User: The target is the transcription regulator PadR N-terminal domain-containing protein, from bacteria.

Target sequence: MEPCILLLLSKGPSHGYGLLDDLEKQCGETPDVGNLYRTLRRMEKDGWVSSNWGTGENGPKKRVYELTDDGKEFLHSWAGGLEKNKELIDRFLEGFKKQFGREGDK

Starting binder: NNEKKKTKKRAAFLLELIELLKEEESKLSDKKKKKILKQIIKSAEDFYEKYKNSPEFKKKFKELNAYIFSQLMKYGFSKKFMSKVAKAAKKILN

Predicted starting complex, target first:
């Protein structure tokens, strides 16, 4: 959940409802609201995100989350690790296909 | 010149990353995680010796960092520790 929150926030600041919706649509994650806010609180304590009250003049106040420099560096390193893991998976599957040949009715 | 000075600075920051890895290894009681960190430390030390004066240092360090994160993810190291490693890697890549 945390890396996907960092990825979503890399596109711009967001509030909790926006993150909840985007986690499902873009990451296939369906946390409950309590779990999301606990995670955001922990991520803010760890310095990965920051928050402020967004609107204040004419609408309901919503806490807006944004990515910190530390959160951005973690996101980049995490993505590098995922890319390496993908290379290893791809190499394995290519070897499997060479050995067994992939056909729909075999 | 400026590239040689940058490589020396990056190599010095890599030594800081190696010390961070050693400190974590000494704190852990999990034998499997300790073994994985020892392997990572050796890879980083070998990298230092091979690339400390190389113009390819920055490019090749990105590959080392990807390997490190792949291993830390595979063996379930905490995201808090992985964040510390990422901060150290930023200093090296700057």
């Amino acid at each position: 959940m945390e890396p996907c929150i960092l990825l979503l926030l890399s596109k711009g600041p967001s509030h909790g409802y926006g993150l909840l919706d985007d986690l499902e649509k873009q990451c296939g994650e369906t946390p409950d609201v309590g779990n999301l806010y606990r995670t955001l609180r922990r991520m803010e304590k760890d310095g990965w995100v920051s928050s402020n009250w967004g609107t204040g003049e004419n609408g309901p106040k919503k806490r807006v989350y944004e990515l910190t420099d530390d959160g951005k560096e973690f996101l980049h390193s995490w993505a590098g690790g995922l890319e390496k893991n993908k290379e290893l998976i791809d190499r394995f599957l290519e070897g499997f296909k060479k050995q067994f040949g992939r056909e729909g009715d075999k | 010149n400026n590239e040689k000075k940058k490589t020396k600075k990056r190599a010095a920051f890599l030594l800081e990353l190696i010390e961070l890895l050693k400190e974590e290894e000494s704190k852990l009681s999990d034998k499997k995680k300790k073994k994985i960190l020892k392997q990572i430390i050796k890879s980083a030390e070998d990298f230092y010796e091979k690339y400390k004066n190389s113009p390819e240092f920055k490019k090749k360090f990105k590959e080392l960092n990807a390997y490190i994160f792949s291993q830390l993810m595979k063996y379930g190291f905490s995201k808090k520790f992985m964040s510390k490693v990422a901060k150290a890697a930023k200093k090296i890549l700057n």

Every structure and effect discussed here is predicted, and none rests on binding measurements.

What does the replacement K90L do to the binder?

Expert: Its predicted effect is negative. The binder's Lys90, in helix 4, lies against the target's Glu73. Leucine keeps that contact but has no charge, so it may give up an attraction to the acidic side chain. The starting design remains the template, the best design so far on which each round builds.

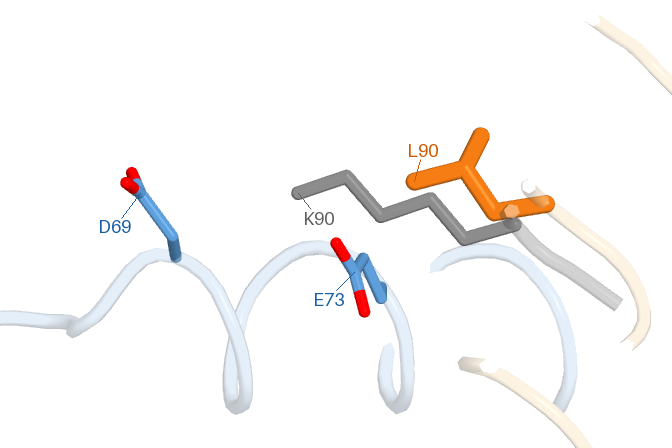
K90L beside the target's Asp69 and Glu73, with the old side chain gray, the new one orange and target residues blue. In every panel, a dashed line is a polar contact in that particular model; the description keeps to bonds found in a majority of the models.

User: How does A66Y/K79R/K87E/K90P fare?

Expert: The predicted effect is strongly negative, and no reliable binding arrangement emerges. In the template, the binder's Lys79 and Lys87 form salt bridges with the target's Glu2 and Asp70, respectively. Glutamate at 87 could repel its former partner, proline could distort helix 4, and tyrosine at 66 could crowd the target's Gly80, but their contributions cannot be separated.

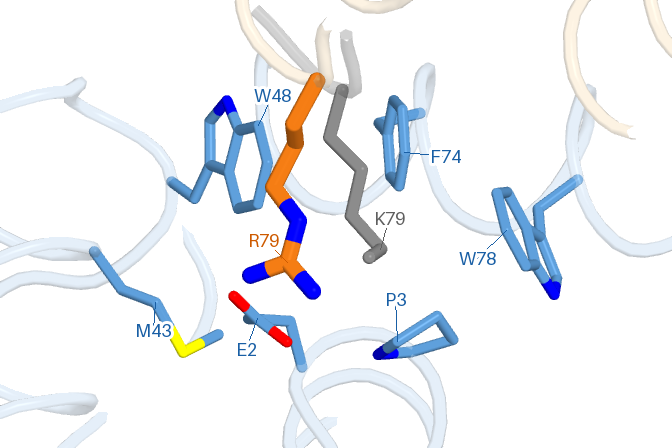
K79R, laid onto the template's pose, with the target's Glu2, Trp48, Phe74 and Trp78.

User: What about A66S/S70P/M73I/K87R?

Expert: This round has a large negative predicted effect, leaving the binder's placement uncertain. Its Ser70 originally rests against the target's Lys84 and hydrogen-bonds to Asn85. Proline removes the hydroxyl and may bend helix 3, although the other replacements could also contribute.

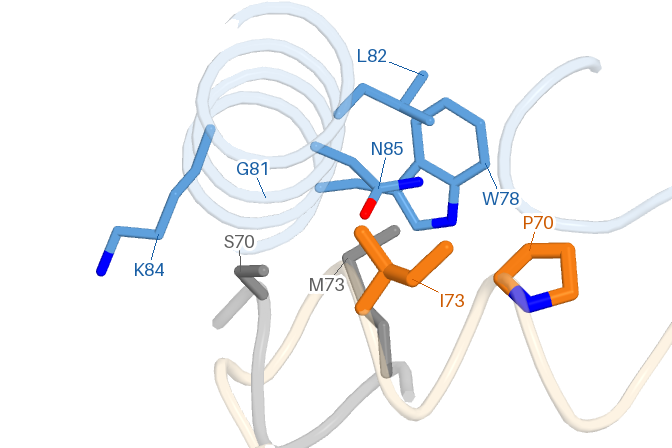
M73I and S70P near the target's Trp78, Gly81, Leu82, Lys84 and Asn85.

User: And A66M/K79A/K87R/K90E?

Expert: The prediction is strongly negative, with no dependable complex. The binder's Lys79 normally reaches the target's Glu2, Pro3, Trp48, Phe74 and Trp78, a patch alanine is probably too short to cover. Glutamate at 90 may also repel the target's Glu73. Neither replacement is isolated here.

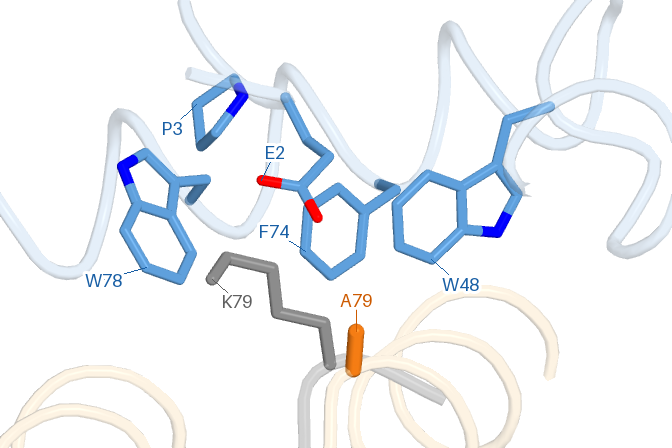
K79A, laid onto the template's pose, with the target's Glu2, Pro3, Trp48, Phe74 and Trp78.

User: What happens with N65A/F69N/S70N/K87M?

Expert: A large negative effect is predicted, and the docking becomes unclear. In the template, the target's Ser77 hydrogen-bonds with the binder's Asn65 and meets the ring of its Phe69. Removing that amide and ring, along with the salt-bridging charge at 87, plausibly weakens the hold of both helices.

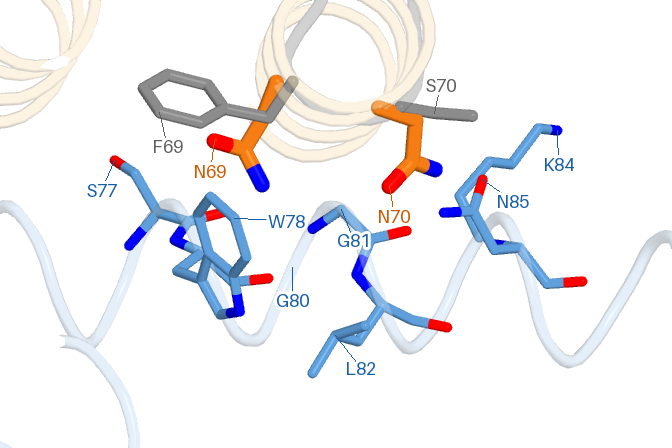
S70N and F69N, laid onto the template's pose, near the target's Ser77, Lys84 and Asn85.

User: What does A12P do?

Expert: The predicted effect is neutral, so the template stays. Position 12 sits in the binder's helix 1, where neither residue keeps contact with the target. That may explain why proline is tolerated.

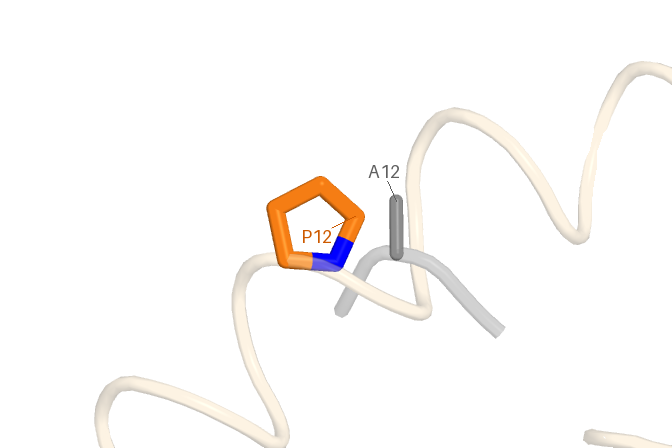
A12P, with no target residue close enough to draw.

User: And A86P?

Expert: It comes out strongly negative in the prediction. The binder's Ala86, in helix 4, grazes the target's Glu73, Phe74 and Ser77, while the variant cannot be placed reliably. Proline lacks the backbone hydrogen that helical bonding needs, so it probably disturbs this interface helix.

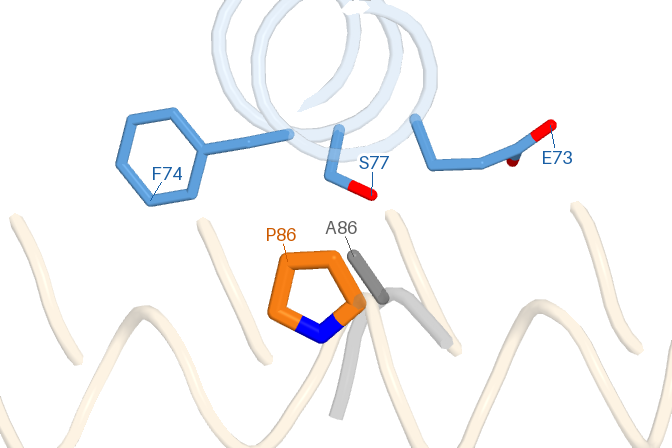
A86P facing the target's Glu73, Phe74 and Ser77.

User: How about A86V?

Expert: The predicted effect is negative, and alanine's light contacts give way to an uncertain arrangement. Valine branches close to the backbone and favors helices less, so it may crowd the target or unsettle helix 4.

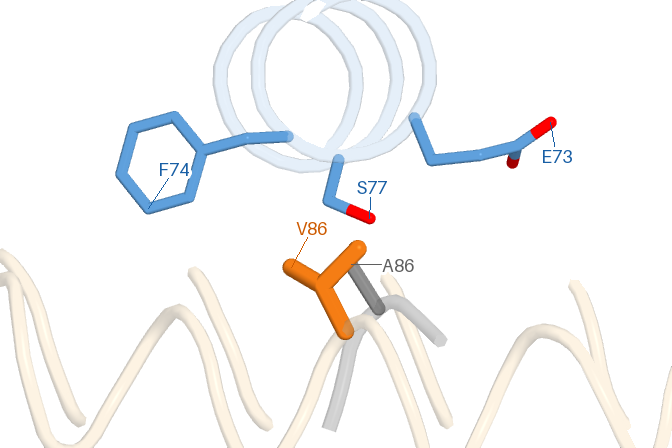
A86V facing the target's Glu73, Phe74 and Ser77.

User: What comes of M73A?

Expert: This replacement has a strongly negative predicted effect. From helix 3, the binder's Met73 nestles against the target's Trp78, Gly81 and Leu82. Glycine leaves room for an incoming side chain, and alanine probably cannot fill it. No trustworthy placement remains.

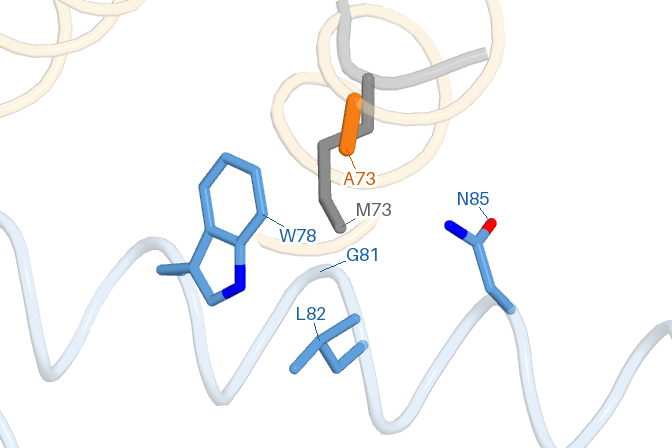
M73A beside the target's Trp78, Gly81, Leu82 and Asn85.

User: And M73D?

Expert: Here the prediction is negative, again without a clear binding mode. Like alanine, aspartate lacks the hydrophobic bulk this patch seems to need. The contacts do not explain why it costs less than alanine.

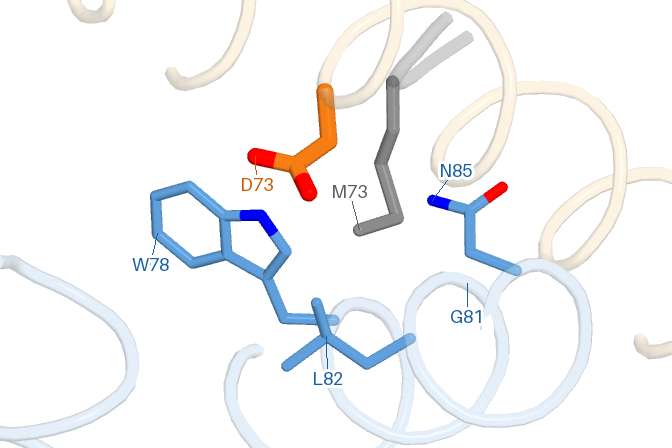
M73D beside the target's Trp78, Gly81, Leu82 and Asn85.

User: How does M82R fare?

Expert: Its predicted effect is strongly negative. The binder's Met82, in helix 4, leans on the target's Trp78, whereas the arginine variant has no well-defined position on the target. Burying a charge in this nonpolar contact is probably costly.

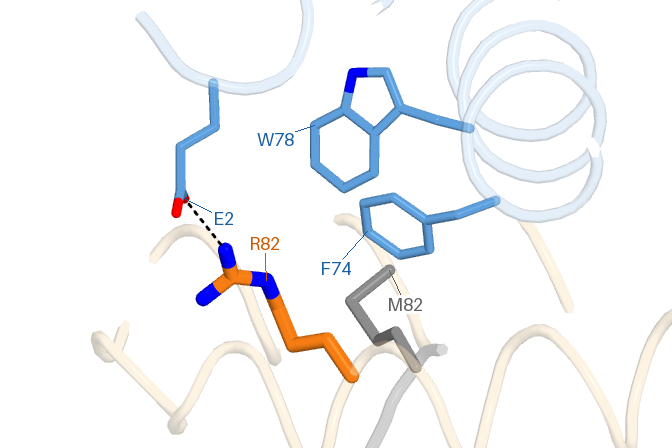
M82R near the target's Glu2, Phe74 and Trp78.

User: What about S43E/A66D/Y67W/K79Y?

Expert: The predicted effect is positive, and this variant becomes the template. The binder's Tyr79 gives up lysine's salt bridge but still touches the target's Glu2, Pro3, Trp48, Phe74 and Trp78, an aromatic-rich patch that may suit a ring.

In helix 3, Trp67 brushes the target's Lys84, where tyrosine had no lasting contact, and the binder's Asp66 keeps alanine's contact with the target's Gly80. Position 43, in helix 2, stays off the interface. No single replacement can take the credit.

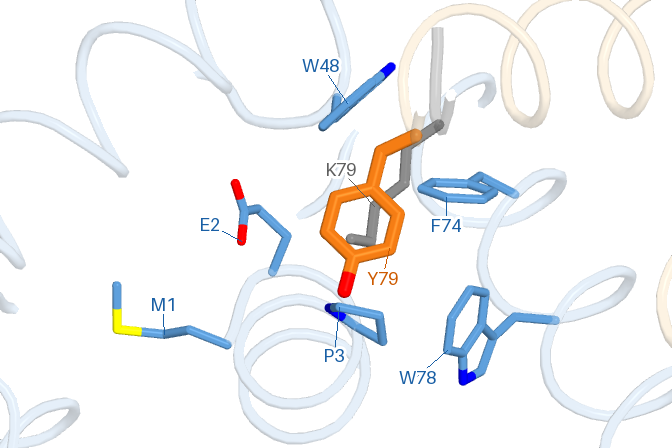
K79Y among the target's Glu2, Pro3, Trp48, Phe74 and Trp78.

User: What does E23K/D66A/M73I/A88I do to this template?

Expert: Together they have a negative predicted effect and are dropped. The binder's Ile73 keeps methionine's partners, but its Ala66 only skims the target's Gly80, Gly81 and Lys84, where aspartate sat firmly against Gly80. The binder's Ser70 gains contact with the target's Gly81, and its hydrogen bond to Asn85 becomes a backbone one. Looser packing at 66 might explain the result, though positions 23 and 88, both off the interface, could affect the fold.

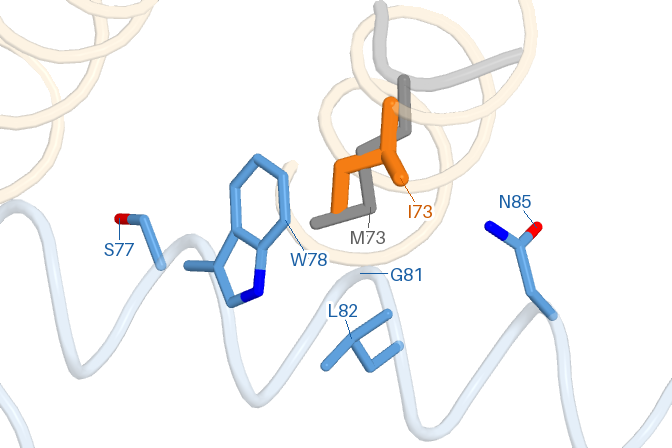
M73I near the target's Ser77, Trp78, Gly81 and Leu82.

User: And K90E alone?

Expert: A strongly negative effect is predicted, with no reliable docking. The binder's Lys90 lies against the target's Glu73, so reversing its charge probably sets two acids against each other.

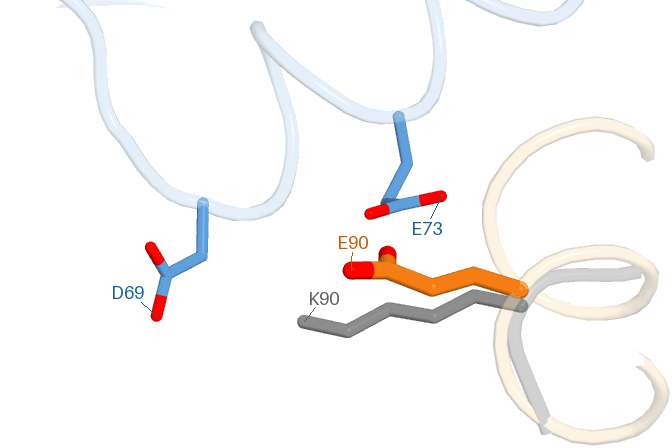
K90E, laid onto the template's pose, beside the target's Asp69 and Glu73.

User: What does K90L do on the current template?

Expert: This time the predicted effect is positive, and leucine joins the template. Where lysine met the target's Glu73, leucine also reaches Trp48 and Asp70, plausibly gaining hydrophobic packing on the tryptophan.

Elsewhere, the binder's Asp66 gains the target's Lys84, and the binder's Ser70 meets the target's Gly81 and switches to a backbone hydrogen bond with Asn85. The binder's Tyr79 and Met82 lose packing against the target's Trp48 and Phe74, respectively. Since this replacement hurt the starting design, the ones adopted since apparently allow a different fit.

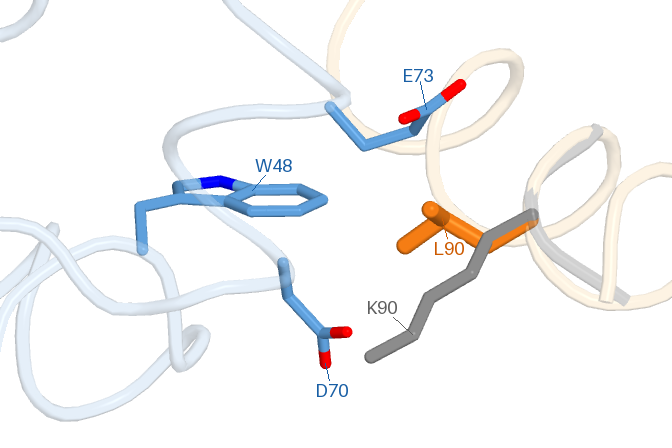
K90L with the target's Trp48, Asp70 and Glu73, the old binder laid onto the new pose.

User: How about M73I alone?

Expert: The prediction is positive, so it is carried forward. Isoleucine touches the target's Trp78, Gly81 and Leu82 just as methionine does, and its stiffer hydrophobic side chain may fit more snugly. The binder's Tyr79 also leaves the target's Trp78 for Arg42 and Met43, gaining a hydrogen bond to Asp46, while the binder's Ser83 loses the target's Phe74. Earlier rounds containing M73I probably suffered from their other replacements or their different templates.

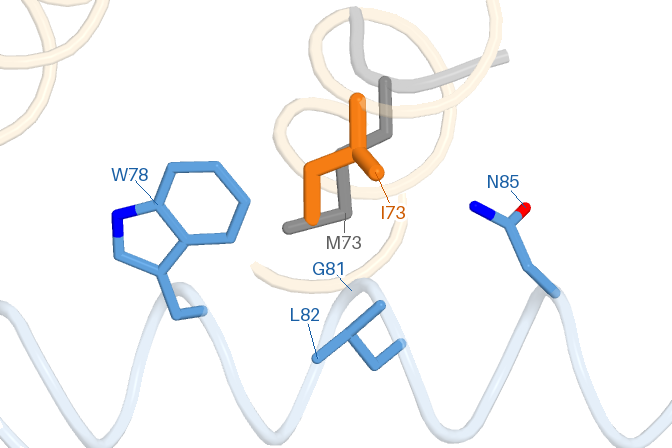
M73I against the target's Trp78, Gly81, Leu82 and Asn85.

User: What happens with K74L?

Expert: The predicted effect is neutral, and it is not kept. Both side chains only brush the target's Asn85 from helix 3, apparently too lightly to matter.

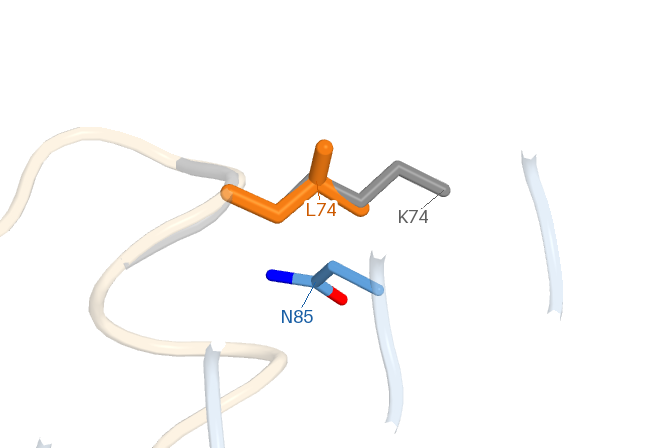
K74L beside the target's Asn85.

User: And K31E?

Expert: This round is neutral in the prediction, leaving the template unchanged. Position 31, in the binder's helix 2, makes no sustained target contact with either charge.

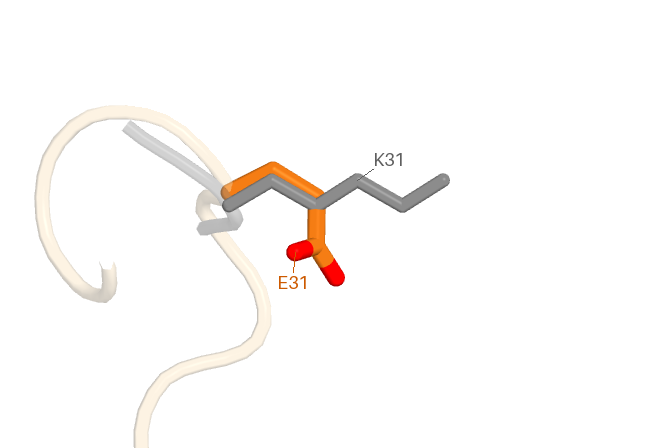
K31E, with no target residue close enough to draw.

User: Which design is best overall?

Expert: The template carrying S43E/A66D/Y67W/M73I/K79Y/K90L. The combined predicted effect is strongly positive relative to the start, and the interface is modelled with confidence.

Its sequence: NNEKKKTKKRAAFLLELIELLKEEESKLSDKKKKKILKQIIKEAEDFYEKYKNSPEFKKKFKELNDWIFSQLIKYGFSYKFMSKVAKAALKILN

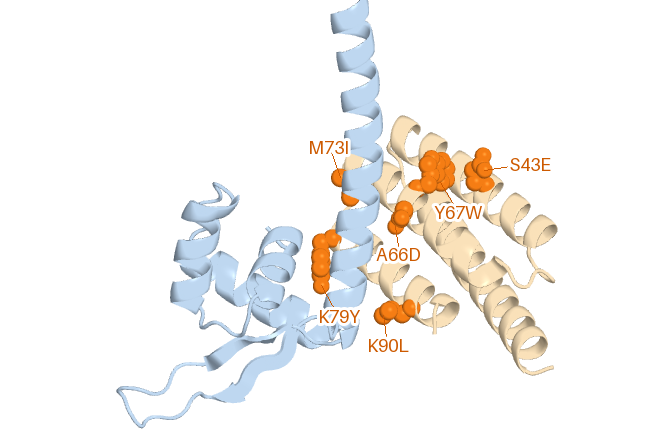
The whole final complex, target pale blue and binder pale orange, with side chains that differ from the start as orange spheres.

User: What does this target want from a binder?

Expert: The predictions favor two intact helices with hydrophobic anchors and polar contacts around them. On helix 3, they favor a substantial nonpolar side chain at 73, preferably isoleucine, against the target's Trp78, Gly81 and Leu82. The binder's Asn65 and Phe69 meet the target's Ser77, its Asp66 and Trp67 meet the target's Lys84, and its Ser70 hydrogen-bonds to the target's Asn85.

On helix 4, the binder's Tyr79, Ser83, small Ala86, Lys87 and Leu90 gather around the target's Trp48, with leucine favored at 90 only in the later context. The target's Asp46 takes a hydrogen bond from that tyrosine and a salt bridge from that lysine, while the binder's nonpolar Met82 covers the target's Trp78.

The predictions disfavor proline in the interface helices, a small or acidic residue at 73, arginine at 82, valine at 86 and glutamate at 90.